# Mutating an antibody Fv against a Streptomyces NERD domain-containing protein

The target is a NERD domain-containing protein from Streptomyces: MPAPGETLVRVTRSGGFAGETHTLVVQGDGSWSRLDAKAGPEGAGKLSEQGLAALRTALREADFARLPGIATGGPTIYDGFFYTFVHGGYEVAGEQESLPPALVRVVDALPPFTQD

The starting Fv, numbered sequentially along each chain, is: VH: DVQLQESGPSLVKPSQTLSLTCSVTGDSITDDFWSWIRKFPGNRLEYMGFVGQSGGTDYNPSLKSRISITRDTSKNQYYLDLNSVTTEDTATYYCANLLLDYWGQGTLVTVSA VL: DIVLTQSPATLSVTPGNSVSLSCRASQSVDYDLHWYQQKSHESPRLLIKYASTLESGIPSRFSGSGSGTDFTLSINSVETEDFGMYFCQQSATFNPTFGGGTKLEIK

A model of the two together, with the target as the first chain:
């Protein structure tokens, strides 16, 4: 488990209907920041204990060292999202429909990429 | 002070759907993770799955073809549906949060012809 | 699935003595191992989370240790209210599993 000030995961989501980029940075204690495309702050908060547990389980199951750096092969979706995940010194990126199930679970355990 | 309470039938016939409700008080279910667990005769515990924030679910692979966990945030309730039950589904069913530190009192469901 | 094997299946003890309960995992769960007590007609009660962290409200005579695949629950100076079933549970995956339990009974 990373120390309270250490980054657990950084996830950038880009694209979508609006073409926007947002980054979530989650620390080892579950505190998080949301950043815009220029790395400007948009929000902050803290995951519940259950949310942090779900996120850590998803990251462990994903086993980033064994993932391809770019997930491909899923259907192309008009206005879909593209994701970049940084965890444990590894970087994995992919289109929304190409993400392996464990990375989908990572996204599902994160706070929202946009307000509301 | 989170409290969970199971409700539903105590007897279900084979091949039918077992449907249970968990009523949660003391906290909103909307932004959290909620589980179902069962205990068979002989003290074997089995985690069944959860529903989390945004309505996403994750199920025990052995049950994945038969199980559905859903929620109604306006009633602050979540639900278990287990299809095509057999006598082997006889168990005490518990609702709980994801971390399993808050449990309902449990409800015995018997599957019998 | 990660199989958790608890031993012994039954442990008889005279109140006042100390005991240790074992849980072994079929693969590493790091420290994602938790201990529960269940008495007759009650719901499970969390005692120890993450191998060694005592849950709020649990007496300090309970303690946990271990990591990886081997874990121990210790009860110092067993009291009469401690008799019942004890289960370990892993949360290292989205398919959590429980051990088969150890029954702690009066000698």
């Amino acid at each position: 488990m990373p120390a309270p000030g250490e980054t657990l995961v950084r996830v950038t989501r880009s694209g979508g209907f609006a073409g926007e980029t947002h980054t979530l940075v989650v620390q080892g204690d579950g505190s998080w920041s949301r950043l815009d495309a220029k790395a400007g702050p948009e929000g902050a908060g803290k995951l519940s204990e259950q949310g942090l547990a779900a996120l850590r389980t998803a990251l462990r199951e994903a086993d980033f060292a064994r993932l391809p750096g770019i997930a491909t092969g899923g259907p192309t979706i008009y206005d879909g999202f593209f994701y970049t995940f940084v965890h444990g010194g590894y970087e994995v990126a992919g289109e929304q429909e190409s993400l392996p199930p464990a990375l989908v679970r990572v996204v599902d355990a994160l706070p929202p990429f946009t307000q509301d | 002070d989170v409290q969970l309470q199971e409700s539903g039938p105590s007897l279900v016939k084979p091949s039918q759907t077992l449907s249970l409700t968990c009523s949660v008080t003391g906290d909103s279910i909307t932004d959290d993770f909620w589980s179902w667990i069962r205990k068979f005769p002989g003290n074997r515990l089995e985690y069944m799955g959860f529903v989390g924030q945004s309505g996403g679910t994750d199920y025990n692979p052995s049950l994945k073809s038969r199980i559905s966990i859903t929620r109604d945030t306006s009633k602050n309730q979540y639900y278990l549906d287990l299809n095509s039950v057999t006598t082997e589904d006889t168990a005490t069913y518990y609702c709980a949060n994801l971390l399993l530190d808050y449990w309902g009192q449990g409800t015995l469901v018997t599957v019998s012809a | 699935d990660i199989v958790l094997t608890q031993s012994p299946a039954t442990l008889s003890v005279t109140p006042g003595n100390s005991v240790s309960l074992s849980c072994r995992a079929s693969q590493s769960v790091d420290y994602d191992l938790h201990w529960y007590q269940q008495k007759s007609h009650e719901s499970p009660r969390l005692l120890i989370k993450y191998a060694s962290t005592l849950e709020s409200g649990i007496p300090s005579r309970f303690s946990g240790s271990g990591s990886g695949t081997d874990f121990t629950l210790s009860i110092n100076s067993v009291e009469t209210e401690d008799f019942g079933m004890y289960f370990c549970q892993q949360s290292a995956t989205f398919n959590p599993t429980f051990g088969g339990g150890t029954k702690l009974e009066i000698k």

All structures and all changes in binding described here are computed predictions, and none has been checked by experiment.

## The CDR3 loops and the target helix from Glu49 to Glu61

What happens when VH L98I is paired with VL V29G? Predicted affinity decreases sharply from that of the starting design, which remains the reference, the best design so far. VH Leu98 rests against target Ala54 and hydrogen-bonds through its backbone to target Gln50, while VL Val29 only grazes target Arg60. The variant cannot be placed reliably on the target, so its contacts are unknown, and neither mutation can be blamed alone.

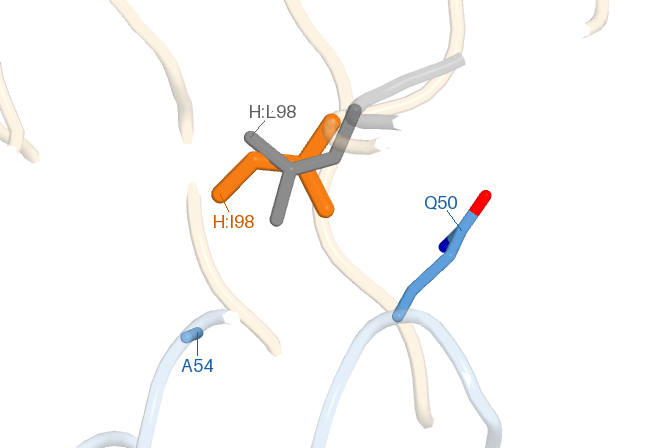
VH L98I beside target Gln50 and Ala54, with the old side chain in gray, the new one in orange and target residues in blue. Each close-up shows one of several predicted models, with close polar atoms joined by dashes; the text counts only contacts that most of the models share.

How does VL F94H fare? It is predicted to be harmless, with no clear gain, so the reference stays. Histidine keeps the backbone hydrogen bond to target Glu61, adds a side-chain bond to it and still touches target Arg105. The phenylalanine's contacts with target Ala54, Thr57 and Ala58 go, as does the bond from VH Gln53 to the backbone of target Asp108. Gains and losses may cancel.

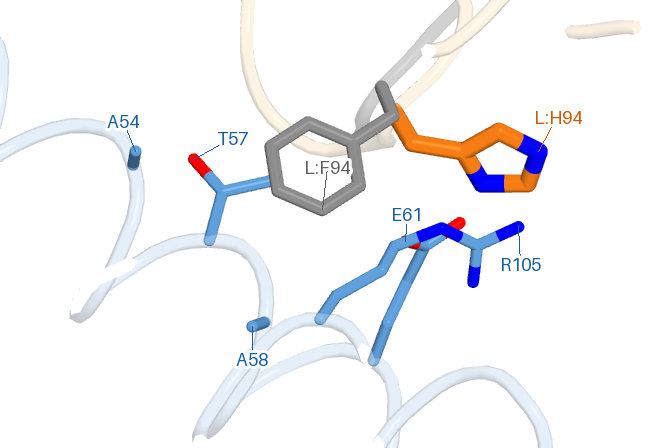
VL F94H with target Ala54, Thr57, Ala58, Glu61 and Arg105.

What does VL Y50E/T93K do? The pair is predicted to be very harmful and is dropped. VL Tyr50 only brushes target Ala53, and VL Thr93 does the same at target Thr57 and Glu61. Both become charged, and no dependable binding arrangement emerges. Such light original contacts do not explain so large a loss.

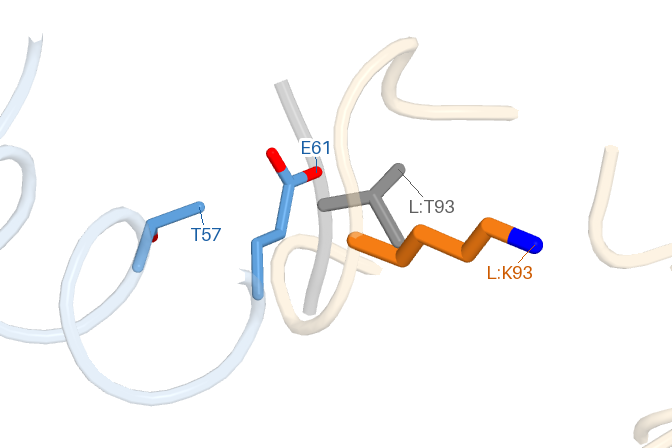
VL T93K, laid onto the earlier design's pose, near target Thr57 and Glu61.

And VL A92F/F94H? Predicted affinity increases, and this variant becomes the reference. Where VL Ala92 hardly reached the target, Phe92 lies against target Arg60 and hydrogen-bonds to it through the backbone. VL His94 contacts target Glu61 and Arg105. Elsewhere, VH Asp32 moves its hydrogen bond from target Gln50 to Ser48, VH Gln53 loses its bond to target Asp108, and VH Asp58 loses its salt bridge to target Arg105. Since F94H alone was neutral, the gain probably depends on Phe92, whose ring offers arginine a broad, flat surface.

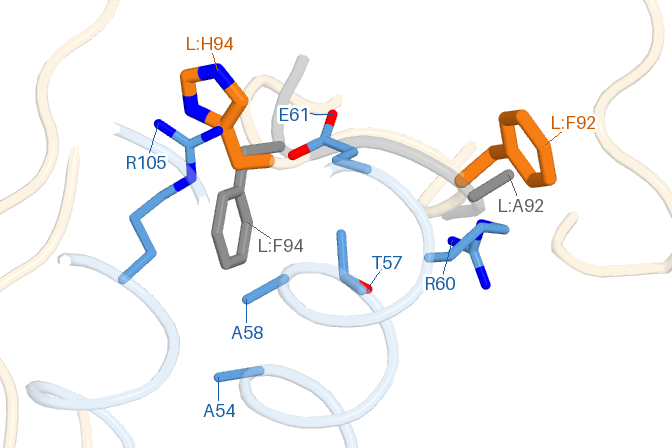
VL A92F/F94H with target Ala54, Thr57, Ala58, Arg60, Glu61 and Arg105.

## The VH loops around target Ser48 to Gln50

What follows from VH L99S? Predicted affinity decreases steeply, and the leucine stays. VH Leu99 lies against target Glu49 and Gln50, whereas the serine variant has no reliable placement. Even polar residues have nonpolar stretches in their side chains, and leucine plausibly covers these in a way that a small hydroxyl side chain cannot.

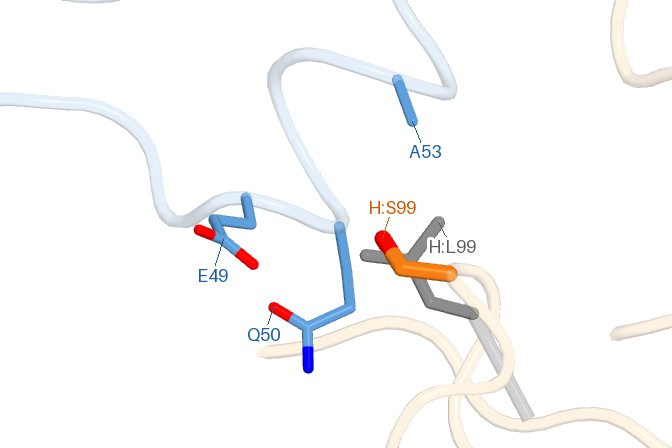
VH L99S with target Glu49, Gln50 and Ala53.

How does the design respond to VH D32Y? The mutation is predicted to be harmful and is not kept. Tyrosine still touches target Gln50 but lacks the aspartate's hydrogen bond to target Ser48. VH Phe33 gains a backbone bond to target Gln50, while VH Leu98 loses contact with target Ala54. A short hydrogen-bond acceptor seems to suit this spot better than a bulky ring.

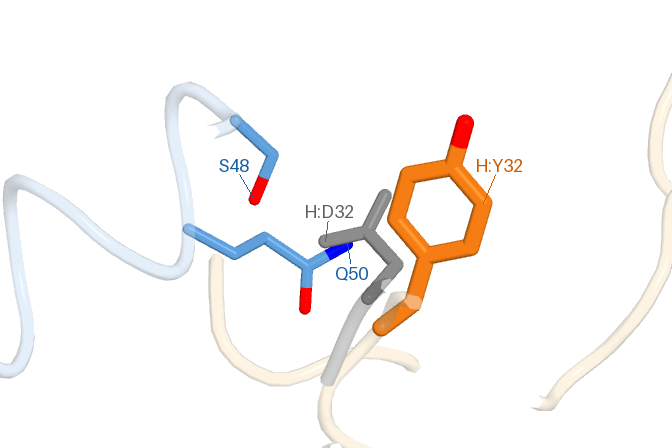
VH D32Y beside target Ser48 and Gln50.

What about its neighbour, with VH D31W? Predicted affinity is essentially unchanged, and the reference stands. VH Asp31 only skims target Ser48. Tryptophan reaches target Pro112, but VH Leu98 again loses contact with target Ala54. Aromatic rings often sit well against proline, yet this one brings no net benefit.

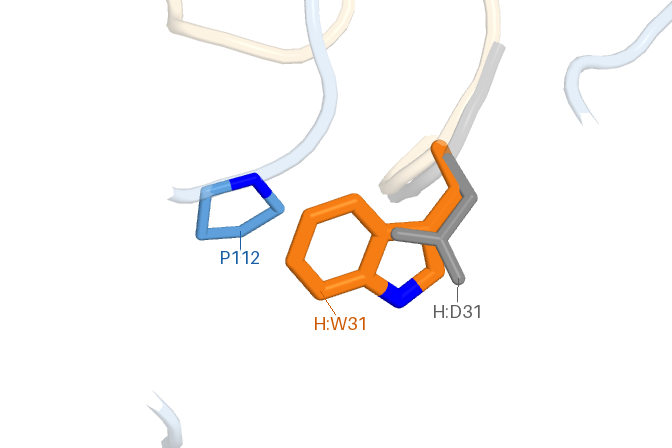
VH D31W with target Pro112.

## Target Gln50 and the Glu61 and Arg105 patch

What is the effect of VH L98R with VL H94L? A large decrease in predicted affinity rules the pair out. In the reference, VH Leu98 touches target Gln50 and Ala54, and VL His94 meets target Glu61 and Arg105. The variant's position is too uncertain to show new contacts. Placing a charge by Ala54 or removing a polar ring by Glu61 could each be costly, but this round cannot separate them.

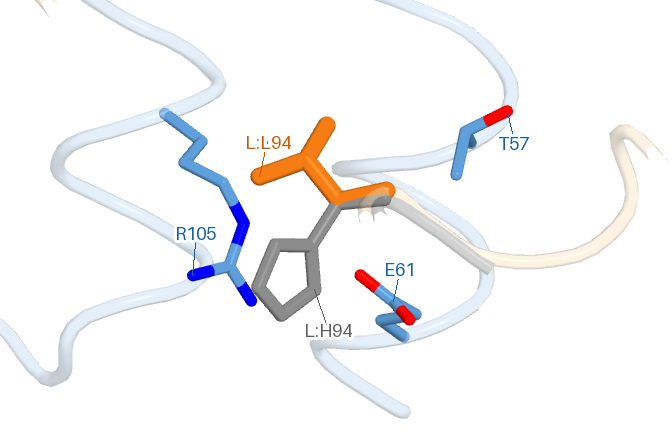
VL H94L, laid onto the earlier design's pose, with target Thr57, Glu61 and Arg105.

Where does VL F92W/H94Q lead? Predicted affinity decreases, so the reference holds. Tryptophan makes the same kinds of contact with target Arg60 as phenylalanine, and glutamine keeps the histidine's contacts while adding target Thr57. VH Asp58 regains its salt bridge to target Arg105, and VH Asp32 switches its hydrogen bond from target Ser48 back to Gln50. These contacts give no clear reason for the loss.

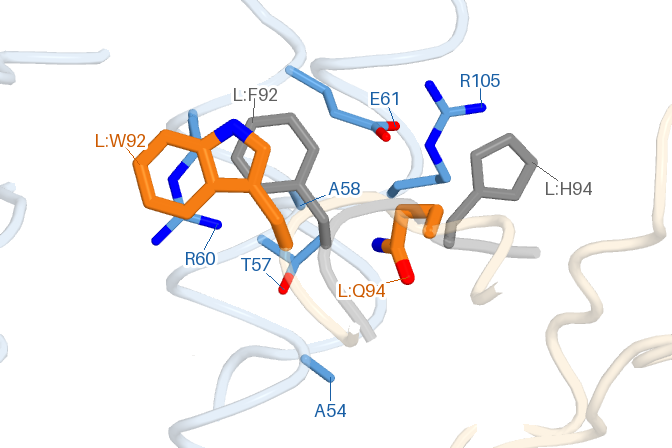
VL F92W/H94Q with target Ala54, Thr57, Ala58, Arg60, Glu61 and Arg105.

What does VH L98F change? It is predicted to be harmful, and leucine is retained. Phenylalanine keeps the contacts with target Gln50 and Ala54, reaches Ala53 and adds a backbone hydrogen bond to Gln50. However, VH Phe33 loses its own contact with that glutamine. The larger ring may crowd its neighbour, so a residue can gain contacts while the design as a whole suffers.

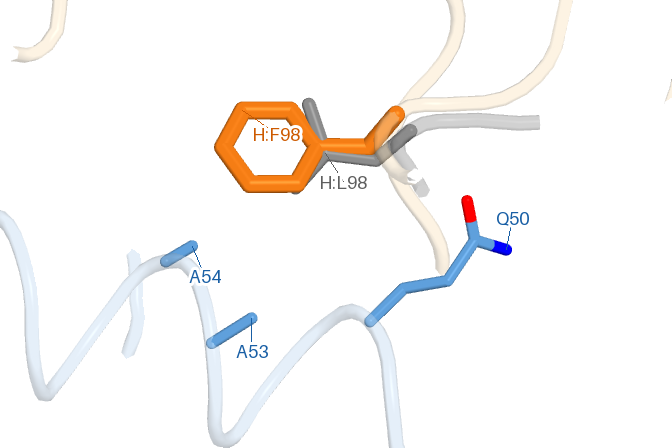
VH L98F with target Gln50, Ala53 and Ala54.

How do VH N97Q and VL H94K perform together? Predicted affinity decreases greatly, and neither is carried forward. VH Gln97 touches target Gln50 more fully than the asparagine did, and gains elsewhere include the salt bridge from VH Asp58 to target Arg105. VL Lys94 keeps the contacts with target Glu61 but brings a positive charge close to Arg105. Repulsion is a plausible cause, although the lysine is not tested alone.

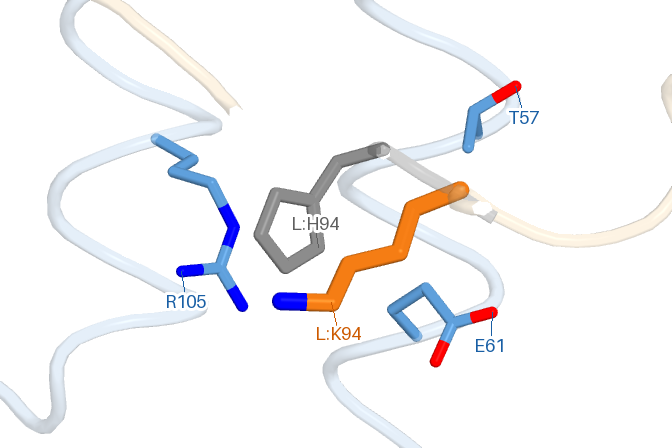
VL H94K with target Thr57, Glu61 and Arg105.

What comes of VH F33Y/L99Y? The combination is predicted to be severely harmful and is discarded. VH Phe33 sits against target Gln50, Gly51, Ala54 and Ala109, and VH Leu99 against target Glu49 and Gln50. With both tyrosines, no trustworthy complex is modelled. There may be too little room for the added hydroxyl at one position or the added bulk at the other.

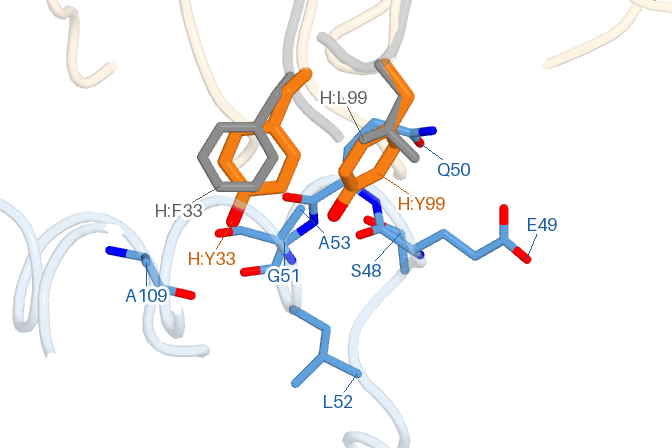
VH F33Y/L99Y, laid onto the earlier design's pose, with target Ser48 through Ala53 and Ala109.

And VH F33T by itself? Predicted affinity decreases drastically, leaving the reference in place. The threonine variant cannot be positioned with confidence. Target Gly51, Ala54 and Ala109 are small and nonpolar, so the broad ring of VH Phe33 probably covers a surface that a short, branched side chain cannot span.

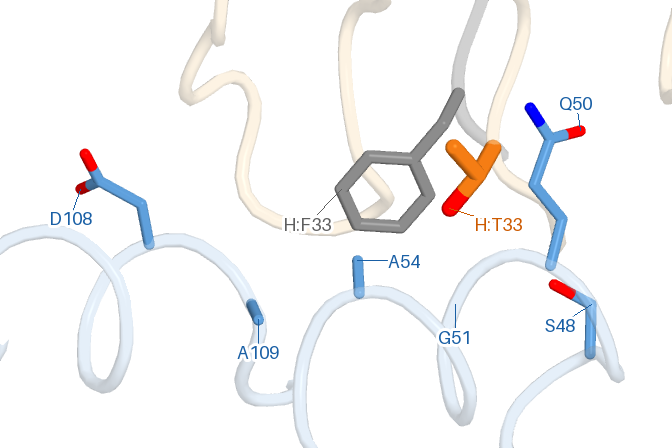
VH F33T with target Ser48, Gln50, Gly51, Ala54, Asp108 and Ala109.

## CDR-L3 and CDR-H2

What does VL P96K bring? It is predicted to be helpful and joins VL A92F/F94H in the new reference. Neither proline nor lysine makes a lasting contact with the target, but VH Asn97 gains a hydrogen bond to target Gln50. The effect appears indirect. Replacing a rigid proline may let the loops settle differently, though the contacts do not establish a mechanism.

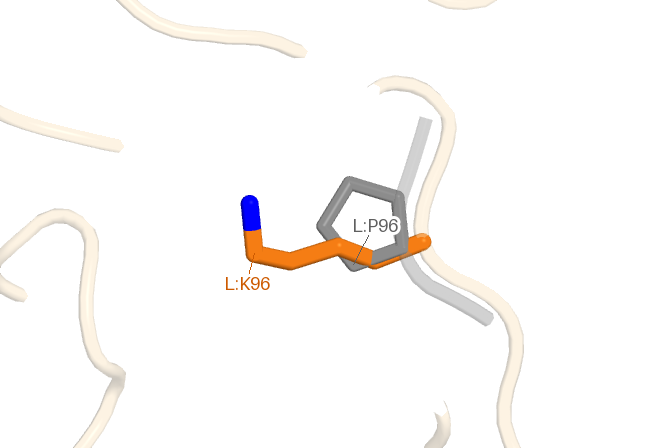
VL P96K, with no target residue close enough to be drawn.

How does VH Q53I compare? It is predicted to be harmless but no better, and is not adopted. VH Gln53 hydrogen-bonds to the backbone of target Ala109 and Leu110, whereas isoleucine only brushes the stretch from Asp108 to Pro111. A new hydrogen bond from VH Ser54 to target Asp108 may make up the difference.

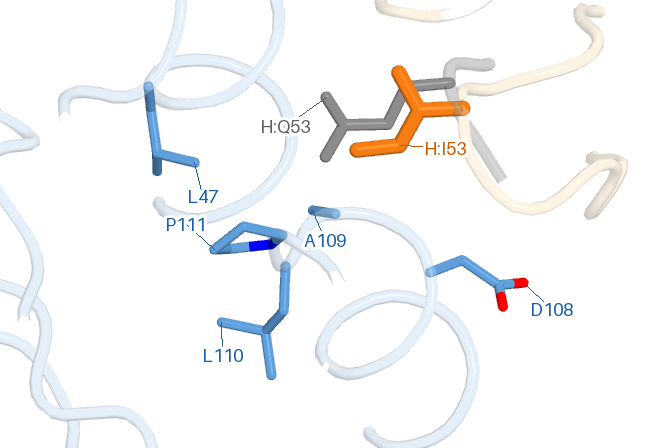
VH Q53I with target Leu47, Asp108, Ala109, Leu110 and Pro111.

What if VL F92A restores the original alanine? Predicted affinity decreases, so phenylalanine stays. The ring contact and backbone hydrogen bond with target Arg60 give way to glancing contacts with target Thr57, Arg60 and Glu61. A salt bridge from VL Asp30 to that arginine returns but evidently does not compensate. This single reversal supports a contribution from VL Phe92 itself.

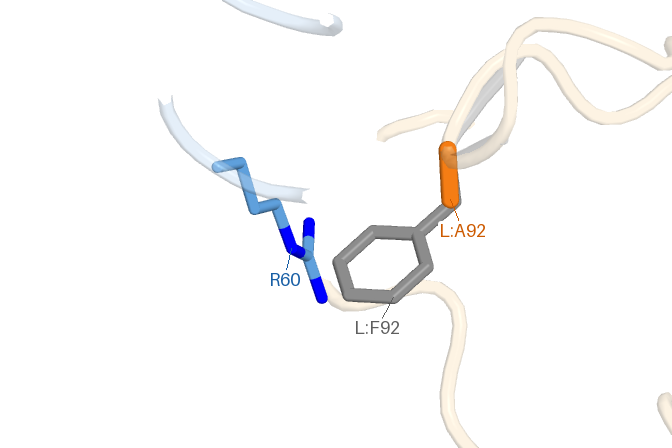
VL F92A beside target Arg60.

What results from VH D58E with VL H94V? The pair is predicted to be strongly harmful and is set aside. VH Asp58 scarcely reaches target Arg105, while the longer glutamate lies against it and forms a salt bridge. VL Val94 keeps the backbone bond to target Glu61 and touches target Thr57, but loses the histidine's contact with Arg105. Losing the ring may outweigh the new bridge, though either mutation could be responsible.

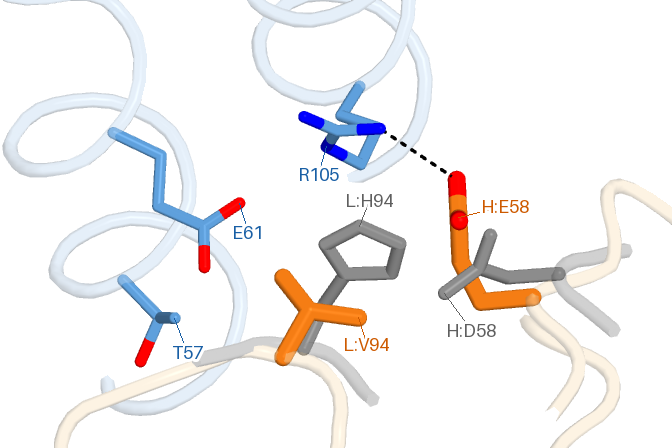
VH D58E and VL H94V with target Thr57, Glu61 and Arg105.

How does VL S91G turn out? Predicted affinity stays about level, and the reference is kept. Serine and glycine both make only faint contact with target Thr57 and Arg60. VL Asp32 loses a salt bridge to target Arg60, while VH Asp58 gains one to target Arg105 and VH Leu99 reaches target Ala53. These shifts may balance.

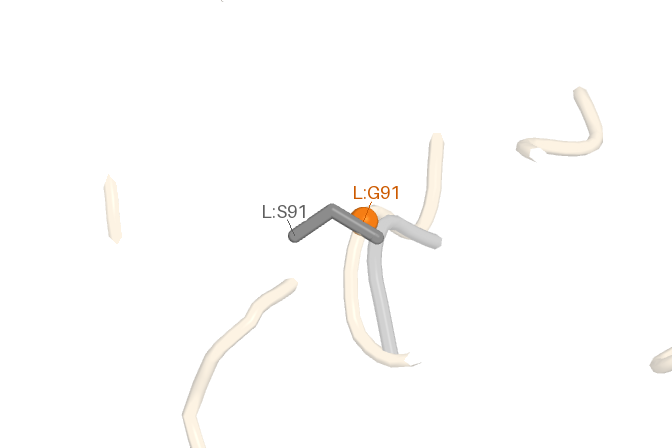
VL S91G, with no target residue near enough to be drawn.

## The whole interface

The best design carries VL A92F/F94H/P96K with an unchanged VH. Its predicted affinity is far higher than that of the starting Fv, and its interface is modelled with moderate confidence.

Its sequence is: VH: DVQLQESGPSLVKPSQTLSLTCSVTGDSITDDFWSWIRKFPGNRLEYMGFVGQSGGTDYNPSLKSRISITRDTSKNQYYLDLNSVTTEDTATYYCANLLLDYWGQGTLVTVSA VL: DIVLTQSPATLSVTPGNSVSLSCRASQSVDYDLHWYQQKSHESPRLLIKYASTLESGIPSRFSGSGSGTDFTLSINSVETEDFGMYFCQQSFTHNKTFGGGTKLEIK

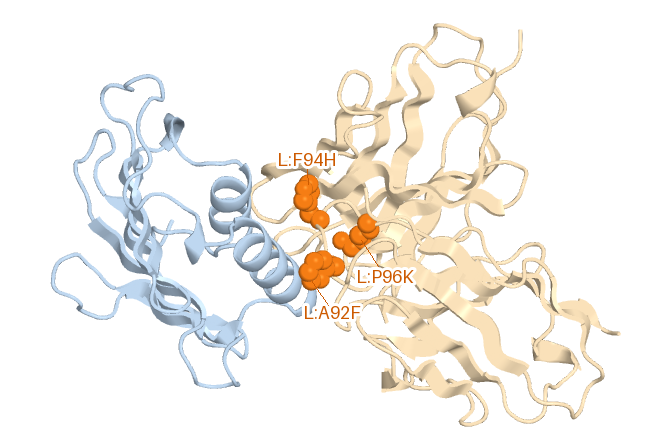
The final complex, with the target in pale blue, the binder in pale orange and the side chains of VL A92F/F94H/P96K as orange spheres.

Around target Glu49 to Ala54, the predictions favor closely fitted nonpolar side chains: phenylalanine at VH 33 and leucines at VH 98 and 99. Small polar replacements at VH 33 or 99 are very costly, and a larger ring at VH 98 also loses ground. Short polar residues complete this patch, with VH Asp32 bonding to target Ser48 and VH Asn97 to target Gln50.

At target Arg60, the predictions favor phenylalanine over alanine at VL 92. By target Glu61 and Arg105, VL 94 does about equally well with histidine or phenylalanine. This suggests a preference for a flat ring, although every alternative there came with a second mutation. Lysine is favored over proline at VL 96, apparently indirectly, while VH 31, VH 53 and VL 91 tolerate the replacements tried.

The predictions argue against reshaping the nonpolar VH patch, placing a bulky ring at VH 32 and, more tentatively, putting a positive charge beside target Arg105. They favor preserving the fit along the target helix over adding salt bridges or contacts at its expense.